# Side-chain substitutions in a minibinder against RcsF

The target is the RcsF protein from Colwelliaceae, possibly just one domain of it. Its site is a face of β-strands bordered by a helix.

Target sequence: MKKILVTLSILSLYGCSTLSVDTNLGRHVDRAIRASVVEEFSHSEIFSMNARALGPVETDYCQLNISEPMPSKKSLHKTLKAETQFLGGNAIVYDECKTSTGYFDCKKYVRCRAIAYLVSYP

The 64-residue starting binder: QPPFDEDDEEILYLQSRAFNDPEAYAAFREALAANGGSLDRKEMLDFFRRYFRENPEVLARALQ

Modelled complex:
């Protein structure tokens, strides 16, 4: 379960249609819908709301080959929204994304962070 | 319009430092777990104030 499973898990993430359809297509669509229902706020906006922090969320990407495209900020933010919904949140406040070179074996590396929230609307 | 006061500025500053320090990041996650999985604004402010009062070196530490 160690090396082979990790390798297969990484490959499955890159070929997410295999994992996405391993149970049914409805779950894949549900994840996309969940990301779409997470509202974005600024730090100042969220502090004026009836909101509870559910925790930090983060996502990253390691480019191993310089010829491969980096994910867009929008794509990374969509992942953070999906993680927020998984925590039971309906709101997110992004932090800045940080990029670097030479991190481990990455040609380029990017990490984006956010705080997931649950906002109580009247 | 929503207010943005000195406490909000303090939360933003301390939160930014906590996100960039592995020890503080882990402590924030522990505080969430200890509080049933969530913190409101006042609870966040109270946690950050106490944490950085007890760990002043984290505020001075350069982010890796």
């Amino acid at each position: 379960m160690k090396k082979i499973l990790v390798t297969l898990s990484i490959l499955s993430l890159y070929g997410c249609s295999t994992l996405s359809v391993d149970t049914n297509l409805g779950r894949h669509v549900d994840r996309a819908i969940r990301a779409s229902v997470v509202e974005e706020f600024s730090h100042s906006e969220i502090f004026s709301m009836n909101a509870r922090a559910l925790g930090p969320v983060e996502t990253d990407y390691c480019q191993l080959n310089i010829s491969e495209p980096m994910p867009s900020k929008k794509s990374l933010h969509k992942t953070l929204k999906a993680e927020t919904q998984f925590l039971g949140g309906n709101a997110i406040v992004y932090d800045e994304c940080k990029t670097s070179t030479g991190y481990f074996d990455c040609k380029k590396y990017v990490r984006c962070r956010a705080i997931a929230y649950l906002v109580s609307y009247p | 319009q929503p207010p943005f006061d000195e406490d909000d500025e303090e939360i933003l500053y301390l939160q930014s430092r906590a996100f960039n320090d592995p020890e503080a990041y882990a402590a924030f996650r522990e505080a969430l777990a200890a509080n049933g999985g969530s913190l409101d604004r006042k609870e966040m402010l109270d946690f950050f104030r106490r944490y950085f009062r007890e760990n002043p070196e984290v505020l001075a530490r350069a982010l890796q």

The binder's first helix lays Asp8 and Ile11 against target Phe47, Leu12 against target His43, and Gln15 and Phe19 against target Ile115. Its second helix covers the target's Leu54, Gly55 and Pro56, and the following loop runs beside target Arg52 and Ala53.

All structures and effects on binding here are computed, not measured, with each verdict reflecting how a predicted interface scored. Substitutions are always in the binder, and each mutant is compared with the working design, the best so far.

## F4Y/S38A

F4Y/S38A is inferior to the starting design by the score. Binder Phe4 rested on target Ser44, while Ser38 hydrogen-bonded to target Arg52 through both backbone and side chain. Alanine lacks the hydroxyl, a plausible cost, but the mutant has no reliable placement in which to check this.

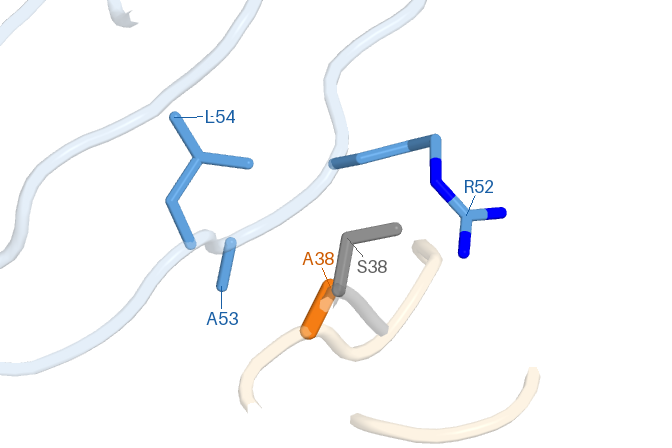
S38A beside Arg52, Ala53 and Leu54, with the old side chain gray, the new one orange and target residues blue. Throughout, dashed lines are the polar contacts of just the one model drawn; a bond that most other predictions lack is treated as absent in the text.

## L12I/F19Y

The score also rates L12I/F19Y inferior. Binder Phe19 touched target Pro56, Asp95 and Ile115, with a backbone hydrogen bond to Arg113. A tyrosine hydroxyl could crowd that spot, or β-branched isoleucine could fit target His43 less well than leucine. The docking is too uncertain to say.

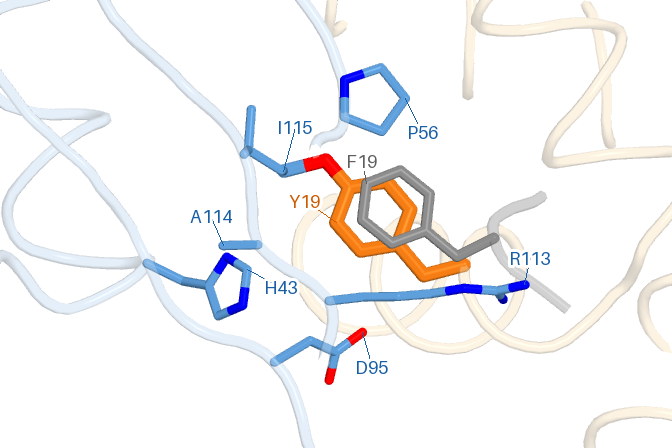
F19Y with target His43, Pro56, Asp95, Arg113 and Ile115.

## F4Q/L32F

F4Q/L32F comes out inferior by the score, with no dependable binding mode. Glutamine removes the ring next to target Ser44, and phenylalanine may be too bulky where binder Leu32 lay over target Leu54 and Gly55.

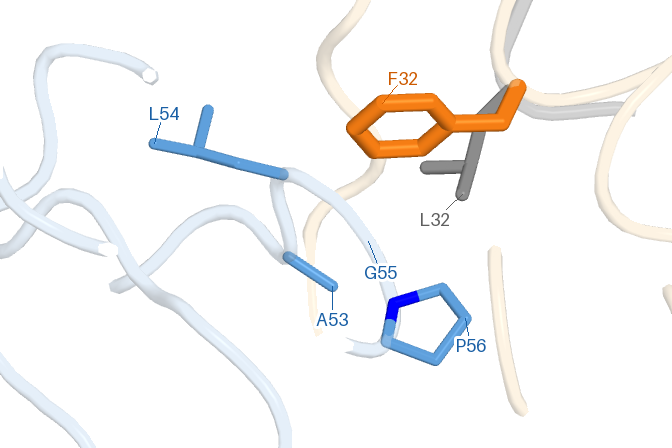
L32F overlaid on the earlier pose, near target Leu54, Gly55 and Pro56.

## F4L/M44I

By the score, F4L/M44I is inferior. Both positions stay hydrophobic, yet the complex is poorly defined. Shape may matter: isoleucine might not reach target Ala53 as flexible Met44 did, and leucine offers target Ser44 no flat ring.

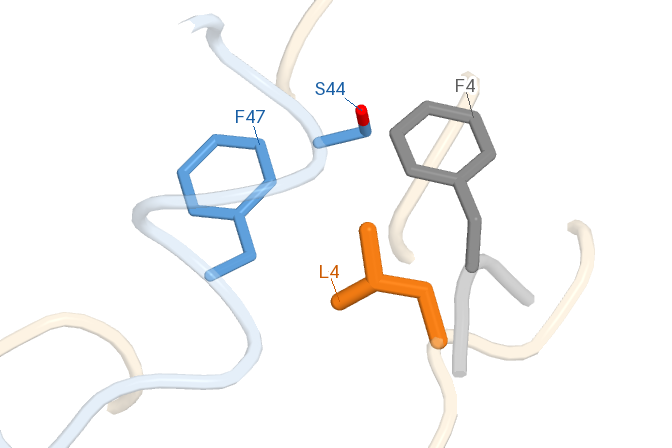
F4L superimposed on the earlier pose, with target Ser44 and Phe47.

## Q15M/F28M

Q15M/F28M scores as inferior, so the starting sequence remains the working design. Binder Gln15 lay against target Ile115, and Phe28 against target Pro56. Aromatic rings stack well on proline, which may be what methionine misses, though the mutant cannot be placed with confidence.

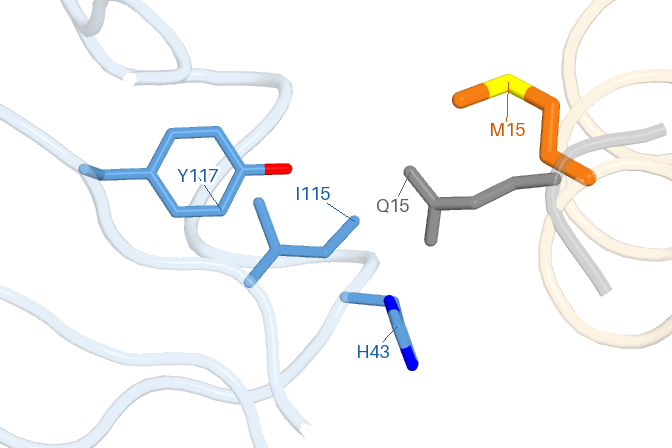
Q15M laid onto the earlier pose, near target His43, Ile115 and Tyr117.

## P3I/L39M/L63Q

P3I/L39M/L63Q is superior by the score and becomes the working design. Binder positions 3 and 63 have no persistent target contact before or after, and Met39 keeps the backbone-to-backbone hydrogen bond that Leu39 made with target Ala53. These contacts don't explain the gain.

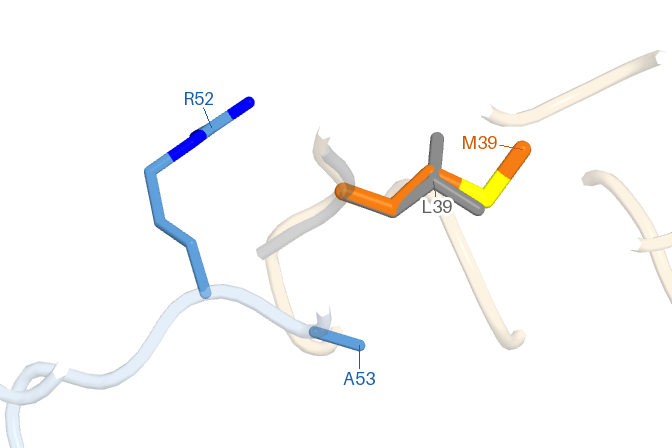
L39M next to target Arg52 and Ala53.

## S38E/R41N

Against the new working design, S38E/R41N is far inferior by the score. Binder Arg41 only grazed target Phe47, whereas Ser38 was closely engaged with target Arg52. Glutamate complements arginine's charge, but its length may spoil that short-range geometry. No convincing arrangement emerges.

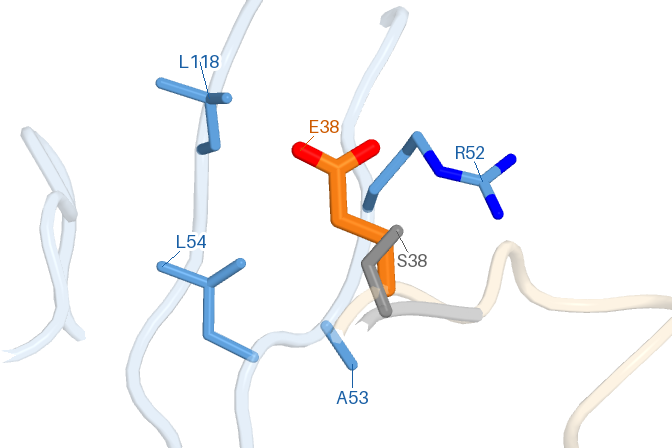
S38E overlaid on the earlier pose, with target Arg52, Leu54 and Leu118.

## L32V/S38E/R41N

L32V/S38E/R41N is inferior by the score, though less so than the previous mutant. Binder Val32 touches target Leu54 and Gly55, where the working design's leucine reaches only Leu54. Glu38 trades serine's hydrogen bonds for a salt bridge to target Arg52, and Asn41 hydrogen-bonds to the backbone of target Phe47, which binder Met44 now also touches.

Meanwhile, binder Glu43 loses its own bridge to Arg52, and Phe19 leaves target Pro56. L32V is the only difference from the previous mutant, so valine appears to help in this background. It is not carried forward here.

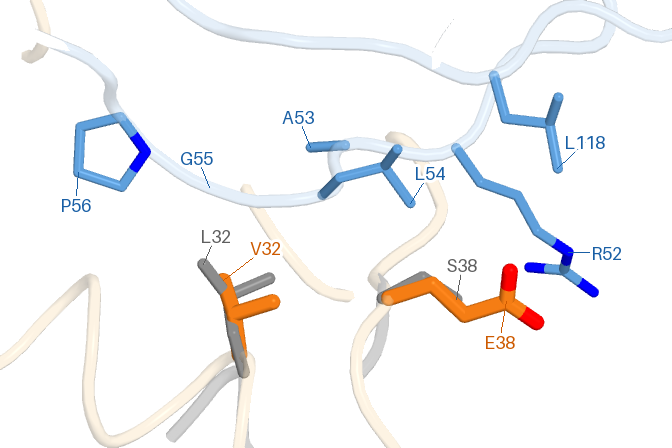
S38E and L32V along target Arg52, Ala53, Leu54, Gly55 and Pro56.

## D8F/G37M

The score puts D8F/G37M down as far inferior, and its position on the target is unresolved. A ring in place of binder Asp8 could in principle stack on target Phe47, but may not fit. Gly37 skimmed target Ala53 and Leu54, and its loop may need glycine's backbone freedom.

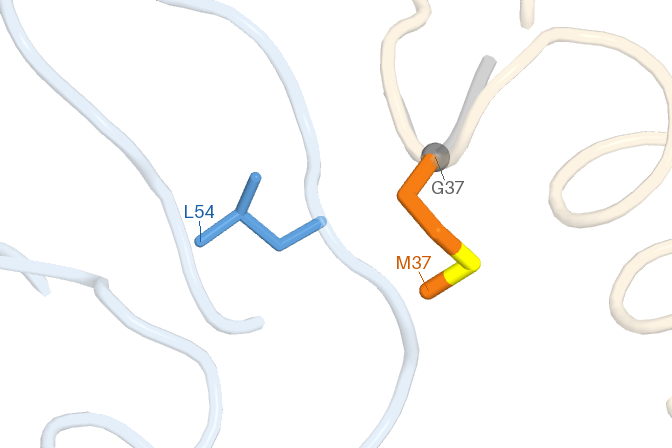
G37M superimposed on the earlier pose, beside target Leu54.

## F19N/Y25V/L32M

F19N/Y25V/L32M proves far inferior by the score. It removes two binder rings from around target Pro56 and Arg113, and changes the side chain on target Leu54. Lost aromatic surface is a likely cause, although no trustworthy complex is available to confirm it.

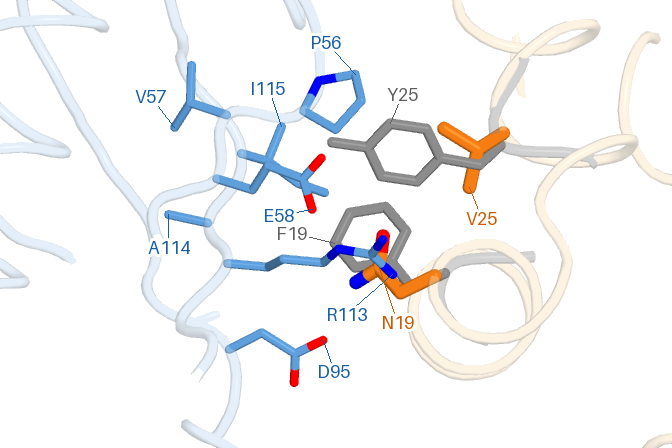
F19N and Y25V laid onto the earlier pose, around target Pro56, Asp95, Arg113 and Ile115.

## F28Y/R29Y/M39F

For F28Y/R29Y/M39F, the score's verdict is far inferior. Binder Phe28 and Arg29 both lay against target Pro56, and Met39 paired with the backbone of target Ala53. The docking becomes unreliable, perhaps because an added hydroxyl and two new rings overcrowd this strand.

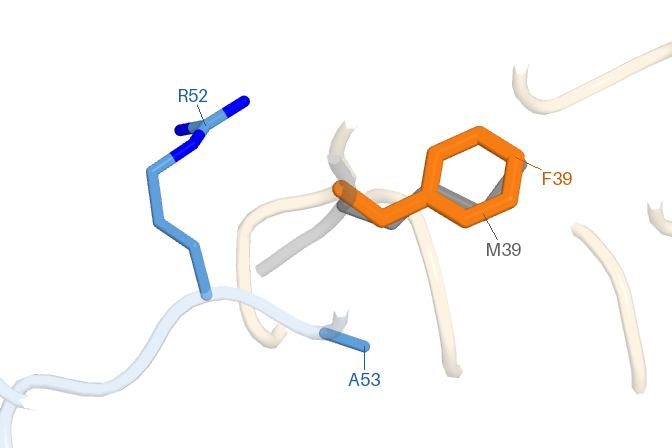
M39F beside target Arg52 and Ala53.

## Q15M/D40S

Q15M/D40S is far inferior by the score and finds no settled orientation. Serine cannot make binder Asp40's salt bridge to target Arg52. However, Q15M, facing target Ile115, has now appeared in two inferior mutants, so the lost charge need not be the cause.

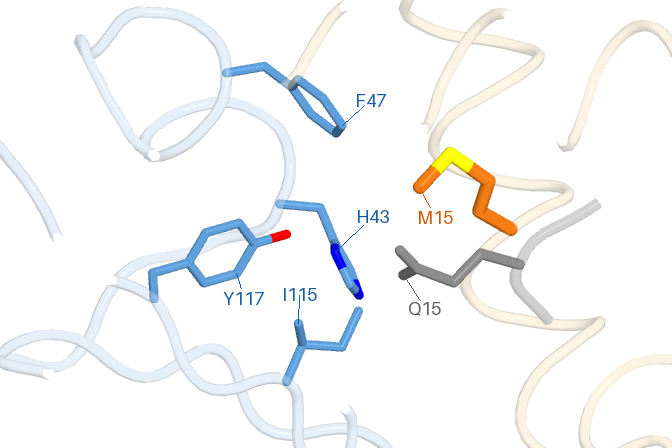
Q15M among target His43, Phe47, Ile115 and Tyr117.

## F4A/I11M/M39Q

The score rates F4A/I11M/M39Q far inferior. Binder Phe4 has no steady target contact in the working design, but Ile11 sits against target Phe47. Methionine may fit that ring less snugly, or polar Gln39 may unsettle the loop bonded to target Ala53. The uncertain structure cannot distinguish these ideas.

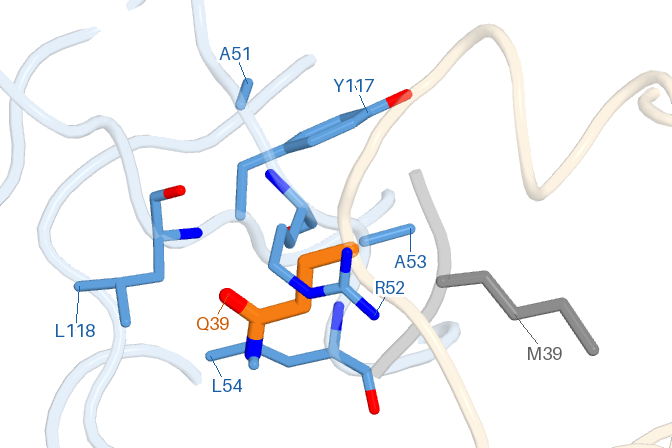
M39Q overlaid on the earlier pose, near target Arg52, Ala53, Leu54 and Tyr117.

## S38P/R41N

S38P/R41N also ranks as far inferior by the score, without a credible placement. Proline lacks both a hydroxyl and a backbone NH, so it probably cannot copy binder Ser38's bonding to target Arg52. R41N, near target Phe47, has only been tried alongside a Ser38 substitution, leaving its share unknown.

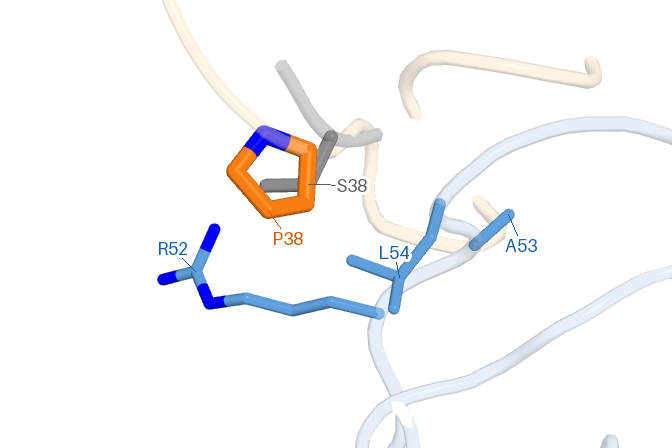
S38P next to target Arg52, Ala53 and Leu54.

## L12A/F19Y

By the score, L12A/F19Y is far inferior. Alanine removes most of the side chain that met target His43, while tyrosine again adds a hydroxyl near target Pro56 and Ile115. Either could account for the ill-defined complex.

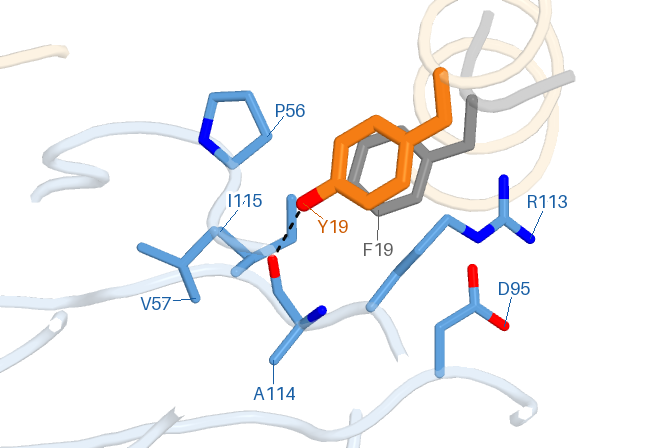
F19Y surrounded by target Pro56, Asp95, Arg113 and Ile115.

## I11H/F19W/G37V

I11H/F19W/G37V is inferior by the score, and the binder docks differently. Its Trp19 meets target Gln85 instead of the Pro56 and Ile115 patch. His11 and Val37 hold no steady contacts, giving up target Phe47 and the edge of Ala53 and Leu54. Tryptophan may be too large for the original spot, but it is not tested alone.

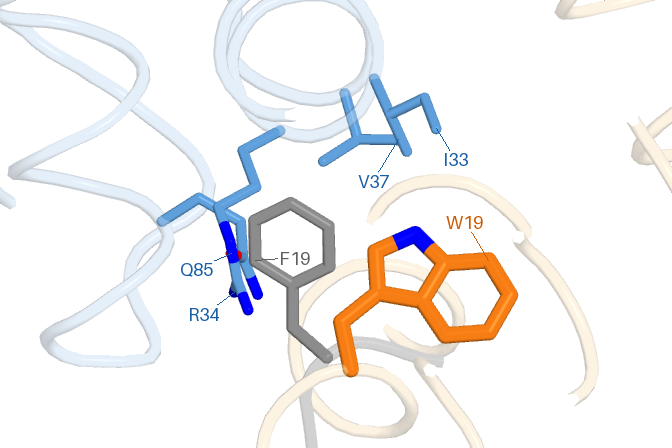
F19W with the old binder laid onto the new pose, near target Ile33, Arg34, Val37 and Gln85.

## L32V/D40N

L32V/D40N scores as superior, and both substitutions enter the working design. Binder Val32 again covers target Gly55 as well as Leu54. Asn40 gives up the salt bridge to target Arg52 and only brushes Ala51 and Arg52, so that bridge seems dispensable.

Binder Phe19 also gains target Ala114, and Phe28 gains target Ile115. The shorter valine may let the helices settle closer, consistent with its earlier benefit, although D40N could contribute too.

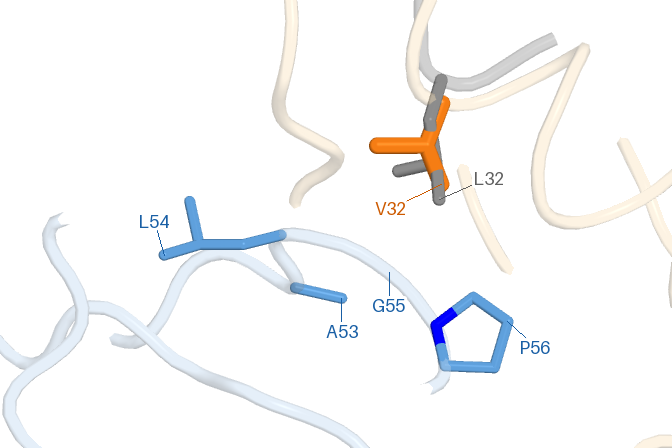
L32V over target Ala53, Leu54, Gly55 and Pro56.

## L12N/F19Y

L12N/F19Y is far inferior by the score, with no clear binding mode. Polar asparagine replaces the leucine on target His43, and tyrosine replaces a ring now enclosed by target Pro56, Asp95, Arg113, Ala114 and Ile115. Every F19Y mutant so far has also changed binder Leu12, so the two effects cannot be separated.

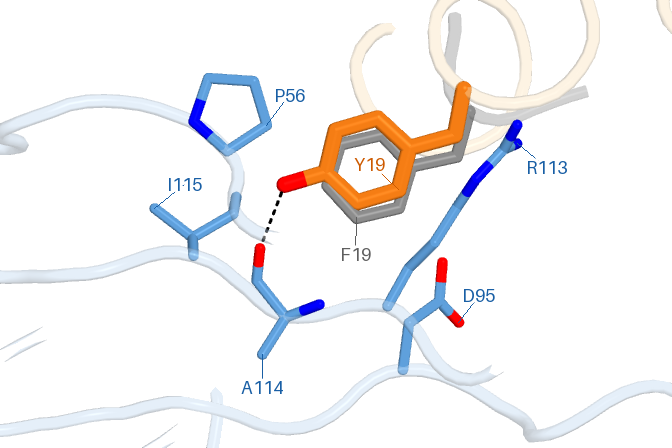
F19Y with target Pro56, Asp95, Arg113, Ala114 and Ile115.

## N20E/R41Y

The score finds N20E/R41Y superior, and it becomes the working design. Binder Glu20 turns asparagine's hydrogen bond with target Lys98 into a salt bridge, at the price of sitting near the like charge of target Asp95. Tyr41 lies against target Phe47, which arginine only skimmed. Charge pairing and ring contact are both plausible contributors.

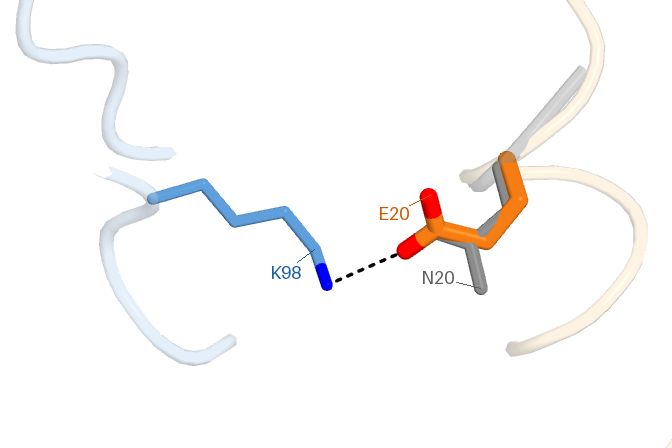
N20E facing target Lys98.

## What the target wants from a binder

The best design overall carries P3I/N20E/L32V/M39's parent substitution L39M/D40N/R41Y/L63Q. It is far superior to the start by the score, and its predicted interface is confident.

Final sequence: QPIFDEDDEEILYLQSRAFEDPEAYAAFREAVAANGGSMNYKEMLDFFRRYFRENPEVLARAQQ

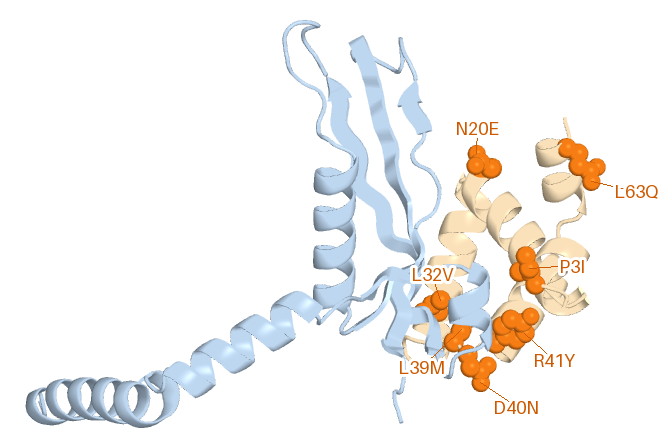
The final complex, with the target pale blue, the binder pale orange and side chains that differ from the start as orange spheres.

Since substitutions came in groups, these preferences are inferences. The predictions favor aromatic cover for the target's Pro56, Arg113 and Ile115 patch, supplied by binder Phe19, Tyr25 and Phe28 and flanked by Gln15 and Arg29. Over target Leu54 and Gly55, they favor a compact hydrophobe such as Val32.

Along target Arg52 and Ala53, the favored binder keeps Gly37, the small hydroxyl of Ser38, the backbone pairing of Met39, the salt bridge from Glu43 and the nonpolar contact of Met44. Position 40 can be neutral. Target Phe47 is ringed by binder Phe4, Asp8, Ile11 and Tyr41, while Leu12 covers target His43 and acidic Glu20 pairs with target Lys98.

The predictions argue against replacing Phe19 or Ser38, even with close relatives, against disturbing Leu12 or Gln15, and against adding bulk at binder positions 32 and 37. A new salt bridge is favored only where the neighboring contacts survive it.